The target is a GCN5-related N-acetyltransferase from Ktedonobacterales.

Target sequence: MTSHHISELEHALAQQNIPEGIVIRAWQEQDFAAIQRLSEAEGWPTPNRRPEDALAGWRNSWPTLVAEVDGEVIGFVRAWSDKHITTYIFELLIAEQWRGHGIGSSLLDACHTLYPHARLEVSSTEHSASFYRRYGFRDLGETFRKSYV

Starting minibinder sequence: MAKVEIKRIYKVKDAEKVKEKFADEMKAFIAKDKDIKNLKMEMEVEDGNIVISLEFEADEEKAEHAIRRAKNAMDDYLDEYLEELLLEEIKVSN

This is the structural model for those sequences.
Amino acid sequence: MTSHHISELEHALAQQNIPEGIVIRAWQEQDFAAIQRLSEAEGWPTPNRRPEDALAGWRNSWPTLVAEVDGEVIGFVRAWSDKHITTYIFELLIAEQWRGHGIGSSLLDACHTLYPHARLEVSSTEHSASFYRRYGFRDLGETFRKSYV
Amino acid sequence: MAKVEIKRIYKVKDAEKVKEKFADEMKAFIAKDKDIKNLKMEMEVEDGNIVISLEFEADEEKAEHAIRRAKNAMDDYLDEYLEELLLEEIKVSN
């Protein structure tokens, strides 16, 4: 995380309405334990099963943001942006009890406002597709993944 | 209380290795879910594919969330070997 990124984020956040009681900020390395906890609760074992790889992924990504309520991390977004054409959302997760409070939209708004000329893209599961459609994403059709062992 | 039954067939690289490597670990992870009760789960190799059959009980208001998390875990554990989800059948009965 660079000081330039933090300044860009502070400027972007100043331009948006964040729900009362919610703090959005850049990810810090001490947040990784919260990412592991939230991921496990959602049924995503990888950050706990492969912690060095997941942590390295976070270190090599930007925008990387967390949402806090009362000092507790309750949501996050990990993305890559070329800052000009595309911001790819790799992971967006809000703790189940905090869904429906505008937090996911606020994280996406921050990613957009950081680099407003870039489009937002995401690979969605069937369970998250309605959220992305309500936010304003259009369906691009098929998504493909090739896994390597 | 609802009863949930899920069957998935995955085309994977090296199905026998996948079963050996992940069957027990995946079951243990899914069984820890706060909303999943009485989990029964089997992973078998059929025609070079992974067949996962699981069933569990969940409170009716929690079943959809428990199903989502179980599906997340199955996909995530298999991801490195996964080539295609060939079949998914989900049955929820009260």

All structures and binding effects here are computed and would need experimental confirmation.

## Step 1: positions 29 and 73

The binder replacements are F to Q at position 29 and A to M at position 73. In helix 1, F29 rests against target E40, G43 and P45; in helix 2, A73 shares a backbone hydrogen bond with G43. The pair is predicted to reduce affinity sharply. No reliable complex emerges, perhaps because aromatic packing is lost or methionine crowds the backbone contact.

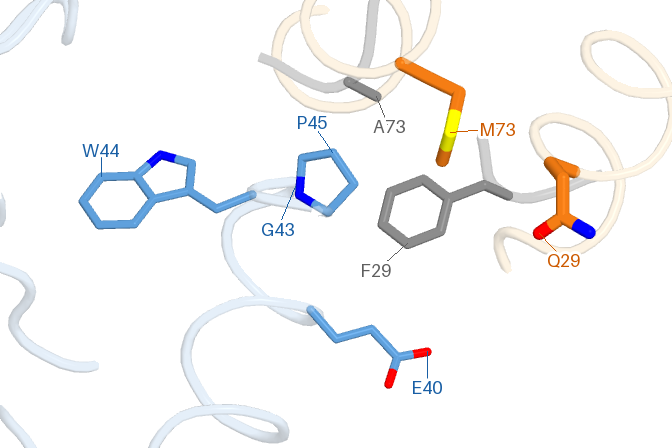
F to Q at position 29 and A to M at position 73 (old gray, new orange), with target E40, G43, W44 and P45 in blue. Only one of the repeated predictions is pictured each time, with dashes for its possible hydrogen bonds; the text counts only contacts that most of the models share.

## Step 2: positions 59 and 76

D to E at position 59 alters a loop without steady target contact. D to S at position 76 shortens a helix 2 residue touching target P45 and hydrogen-bonding to T46. Estimated affinity is close to that of the running best, which stays. Serine keeps both contacts, suggesting the charge is dispensable.

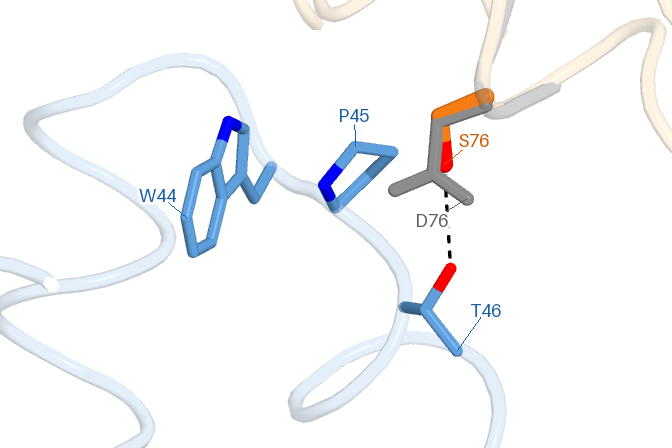
D to S at position 76, beside target W44, P45 and T46.

## Step 3: positions 73 and 80

A to Q at position 73 enlarges the partner of target G43, while E to T at position 80 replaces a loop residue salt-bridged to target R50. This mutant should bind far less avidly than the running best. Its placement is uncertain, and crowding at 73 is again plausible.

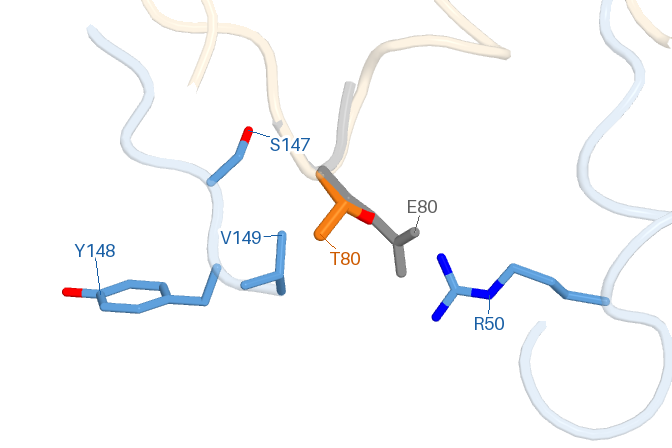
E to T at position 80, overlaid on the earlier pose near target R50 and V149.

## Step 4: positions 53 and 68

Consider S to R at position 53, a noncontacting strand site, and R to Y at position 68 in helix 2. R68 pairs with target E42 and touches H127, but lies near the positive R99. The change is predicted to help binding and becomes the running best. R53 makes no steady contact, while Y68 hydrogen-bonds to target E42 and lies against it and H127, possibly relieving charge repulsion.

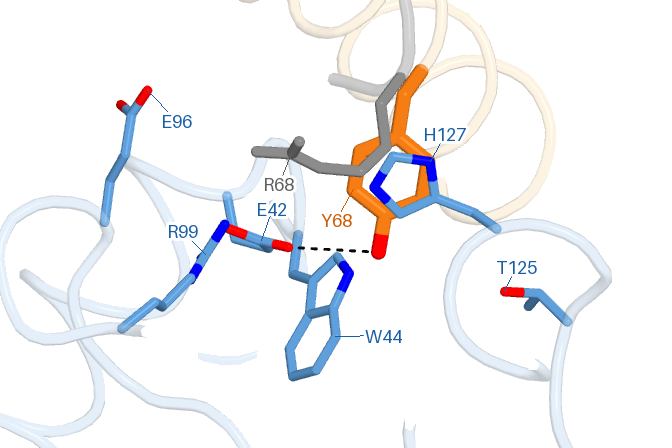
R to Y at position 68, among target E42, R99 and H127.

## Step 5: positions 31, 50, 60 and 68

A to K at position 31, I to L at position 50 and E to K at position 60 alter noncontacting sites. Y to N at position 68 removes the ring against target E42 and H127. Under these replacements, predicted affinity goes down. N68 holds no steady contact and binder D79 loses its hydrogen bond to target S147; either loss may contribute.

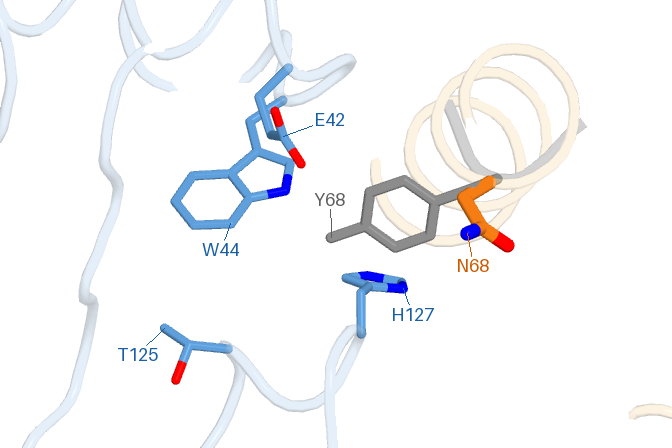
Y to N at position 68, with target E42 and H127.

## Step 6: positions 68 and 80

Y to R at position 68 changes the partner of target E42 and H127; E to G at position 80 removes a side chain contacting target R50 and V149. Together they are predicted to be neutral and are not kept. R68 regains its earlier contacts, while G80 only grazes the target. The contacts leave this tolerance unexplained, which cautions against crediting tyrosine alone in step 4.

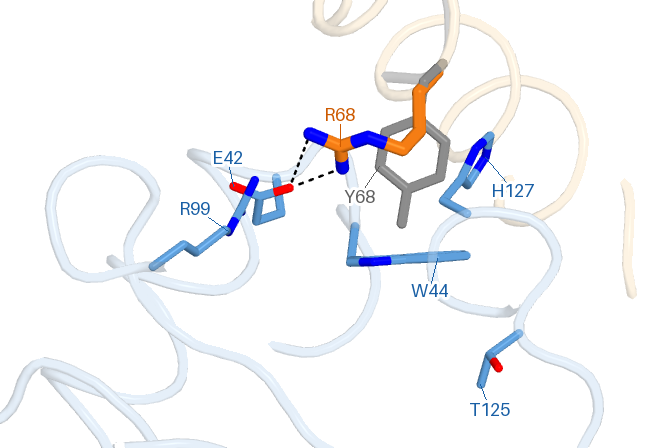
Y to R at position 68, near target E42, R99 and H127.

## Step 7: positions 29 and 76

F to Y at position 29 adds a hydroxyl beside target E40, G43 and P45. D to E at position 76 lengthens the partner of target P45 and T46. Estimated affinity is far below that of the running best. No dependable pose results, suggesting that at least one site lacks spare room.

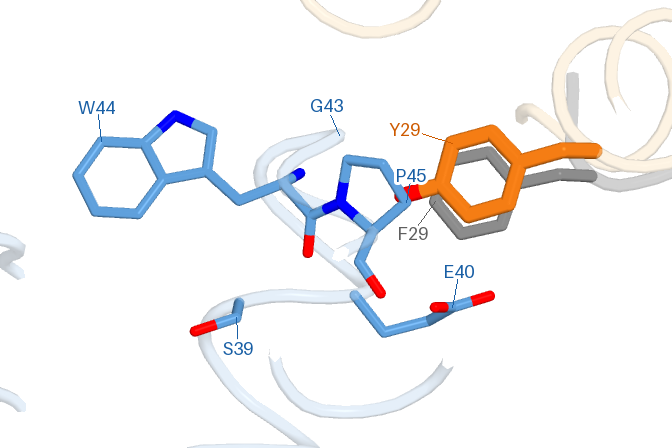
F to Y at position 29, beside target E40, G43 and P45.

## Step 8: positions 76 and 81

D to W at position 76 puts bulk beside target P45 and T46, and Y to I at position 81 changes the loop residue against target V149. The mutant should bind much less avidly. It has no convincing placement, plausibly because tryptophan overfills a site that accepts aspartate and serine.

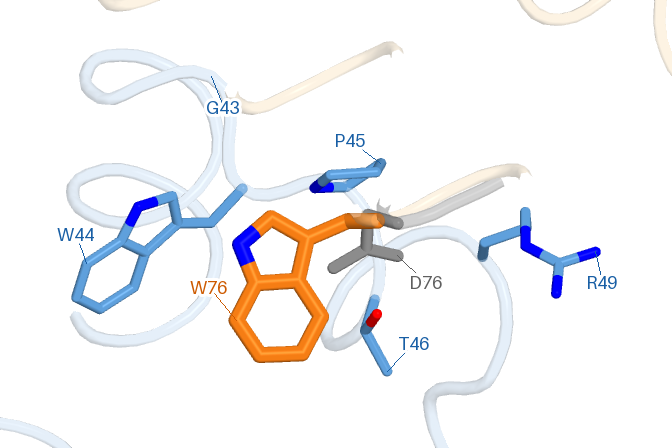
D to W at position 76, with target P45, T46 and R49.

## Step 9: positions 65 and 80

Take H to N at position 65, in helix 2, and E to D at position 80. H65 grazes target E96 and H127, while E80 contacts target R50 and V149. The pair helps modelled binding and is carried forward. N65 hydrogen-bonds to target E96, and D80 retains the R50 salt bridge. The new bond may outweigh the lost V149 packing and binder D79's lost bond to target S147.

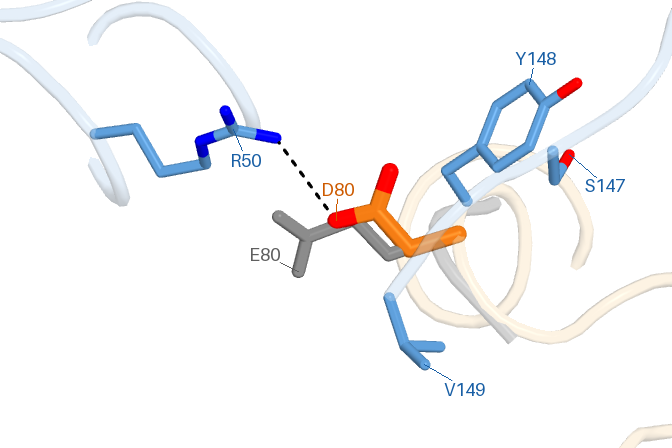
E to D at position 80, near target R50 and V149.

## Step 10: positions 6, 62, 69 and 79

I to V at position 6 (strand 1) and K to R at position 62 (helix 2) alter noncontacting residues. Further along that helix, R to K at position 69 changes a partner of target E42 and E96, and D to E at position 79 a partner of target R145. Predicted affinity goes up, and all four are kept.

R62 now bridges to target E96, which binder K69 and K34 release. E79 retains the R145 bridge and adds a hydrogen bond to target S147, while binder D80 meets target V149. Longer reach at 62 and 79 may explain the gain.

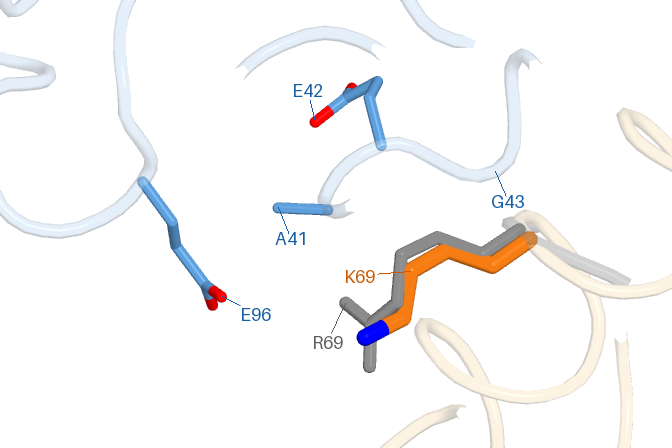
R to K at position 69, with target E42 and E96.

## Step 11: positions 60 and 76

E to P at position 60 alters a noncontacting helix 2 site, alongside D to S at position 76, against target P45 and T46. The pair is predicted to be neutral and is dropped. Serine preserves both contacts, and binder D80's lost packing against target V149 apparently costs little.

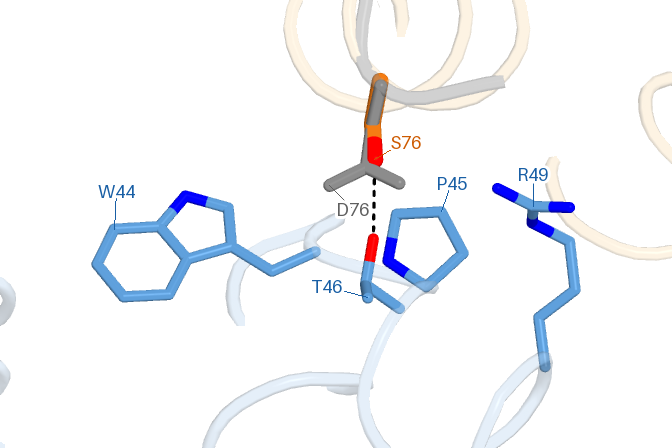
D to S at position 76, near target P45, T46 and R49.

## Step 12: positions 73 and 80

A to Q at position 73, opposite target G43, accompanies D to F at position 80, which contacts target R50 and V149. The variant's estimated affinity is far lower than the running best's. No trustworthy complex forms; crowding at 73 or the missing charge at 80 could be responsible.

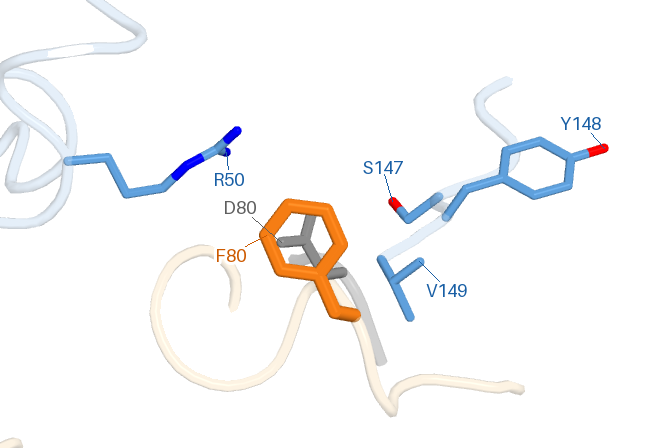
D to F at position 80, beside target R50 and V149.

## Step 13: positions 28 and 76

A to E at position 28, a noncontacting helix 1 site, joins D to S at position 76, facing target P45 and T46. This mutant should bind much like the running best, which remains. Serine again holds both contacts. Binder N65 regains a bond to target E96, perhaps offsetting D80's separation from target V149.

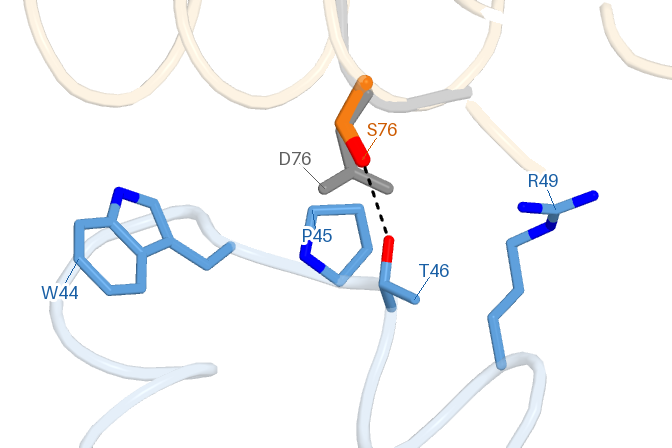
D to S at position 76, with target P45 and T46.

## Step 14: positions 32 and 80

Consider K to L at position 32, in helix 1, and D to F at position 80. The old residues form salt bridges with target E40 and R50, respectively. The pair badly hurts predicted binding. The pose is unresolved, possibly because neither hydrophobic replacement can complement those charges.

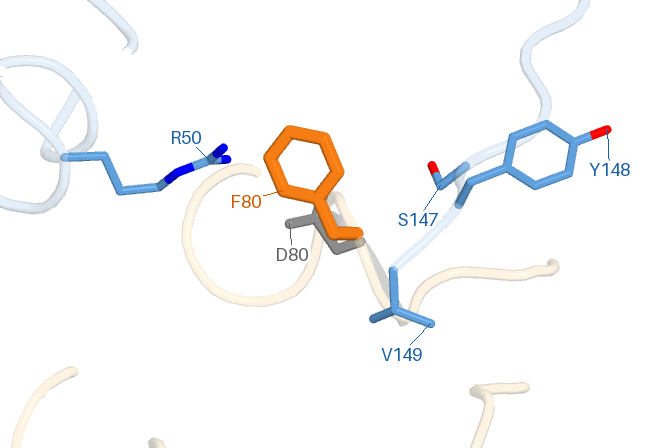
D to F at position 80, near target R50, S147 and V149.

## Step 15: positions 62 and 68

R to K at position 62 changes the partner of target E96, and Y to R at position 68 that of target E42 and H127. Under these reversions, computed affinity falls steeply. K62 loses the salt bridge, and R68 again approaches target R99. Since arginine at 68 is tolerated in step 6, the lost bridge may matter more.

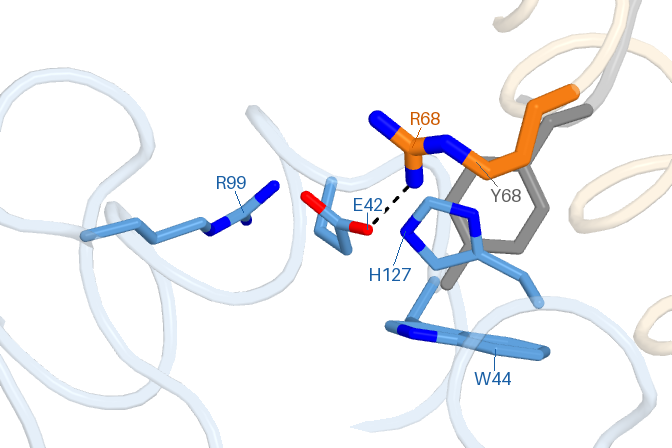
Y to R at position 68, among target E42, R99 and H127.

## Step 16: positions 13 and 76

K to L at position 13 replaces a loop residue hydrogen-bonded to the target's S147 backbone. D to S at position 76 again faces target P45 and T46. The pair is predicted to enhance affinity and becomes the running best.

L13 brushes target V149, and S76 keeps its contacts. Binder D80 takes over target S147 from E79, which also releases target R145, and binder N65 bonds to target E96. Serine's earlier neutral showings point toward leucine or the combination, but the contacts give no clear explanation.

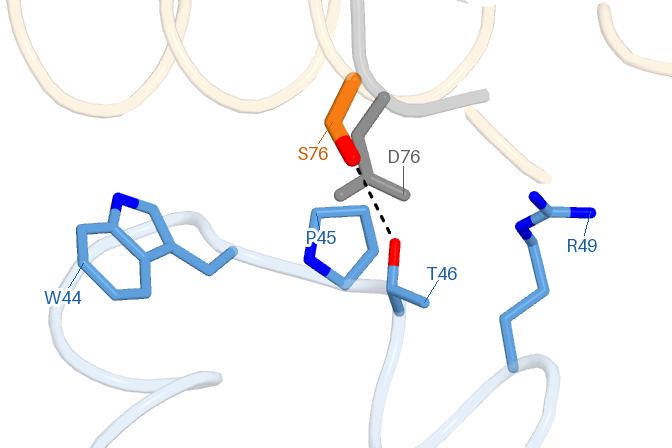
D to S at position 76, beside target P45, T46 and R49.

## Step 17: positions 33 and 81

D to Y at position 33 enlarges a loop residue grazing target A41; Y to F at position 81 trims the ring against target V149. Estimated affinity is far below the running best's. Yet Y33 gains packing and hydrogen-bonds to the target's E40 and G43 backbones, and F81 retains its contact. Binder N65 loses target E96, but salt bridges return elsewhere, so the contacts do not explain the drop.

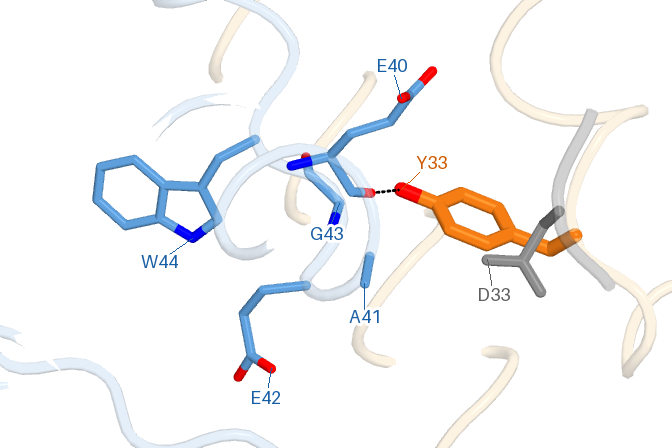
D to Y at position 33, with target E40, A41 and G43.

## Step 18: positions 33, 69, 76 and 77

The replacements are D to T at position 33, K to R at position 69, S to E at position 76 and Y to R at position 77. The old residues meet target A41, E42, P45/T46 and P45/R49, respectively. The mutant should bind far less avidly. No reliable arrangement emerges; glutamate may be too long, or R77 may repel target R49.

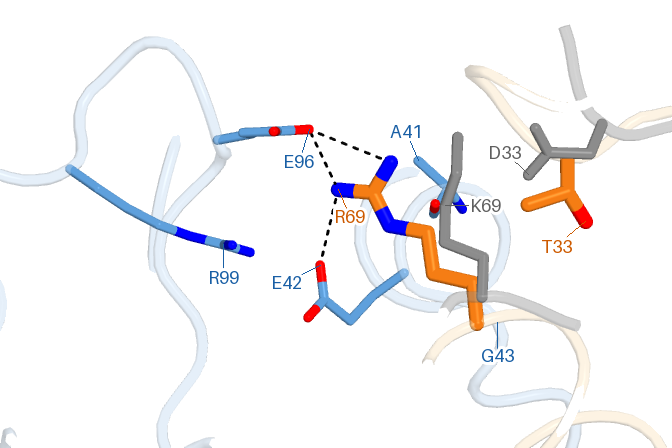
K to R at position 69 and D to T at position 33, near target A41, E42 and E96.

## What the predictions favor

The best design comes from step 16 and retains the replacements of steps 4, 9 and 10. Its interface is confidently modelled, and it is predicted to bind far better than the start.

Final sequence: MAKVEVKRIYKVLDAEKVKEKFADEMKAFIAKDKDIKNLKMEMEVEDGNIVIRLEFEADEERAENAIYKAKNAMDSYLEDYLEELLLEEIKVSN

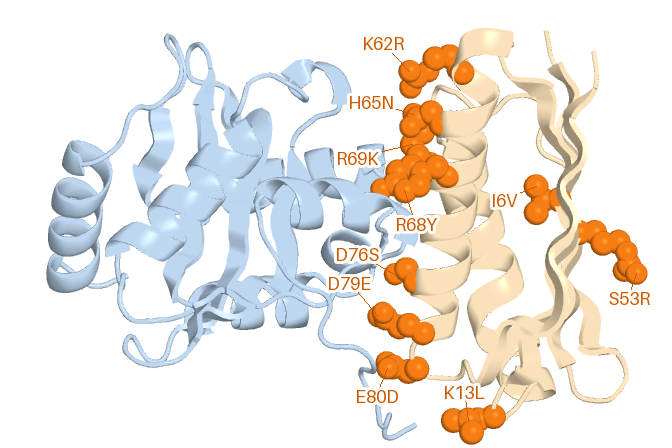
The final complex, with the target pale blue, the binder pale orange and changed side chains as orange spheres.

The predictions favor a close fit around target G43 to T46, made by binder F29, N72, A73, Y77 and a short hydrogen-bonding residue at 76. The target's acidic residues suit positive or polar partners: binder K32 for E40, R62 and N65 for E96, and probably Y68 for E42. Binder D80 and Y81 meet target S147 and V149.

The changes to avoid are larger residues at 73, anything longer than aspartate at 76, phenylalanine at 80, and glutamine or tyrosine at 29. Each accompanies a large predicted loss, although none is tested alone.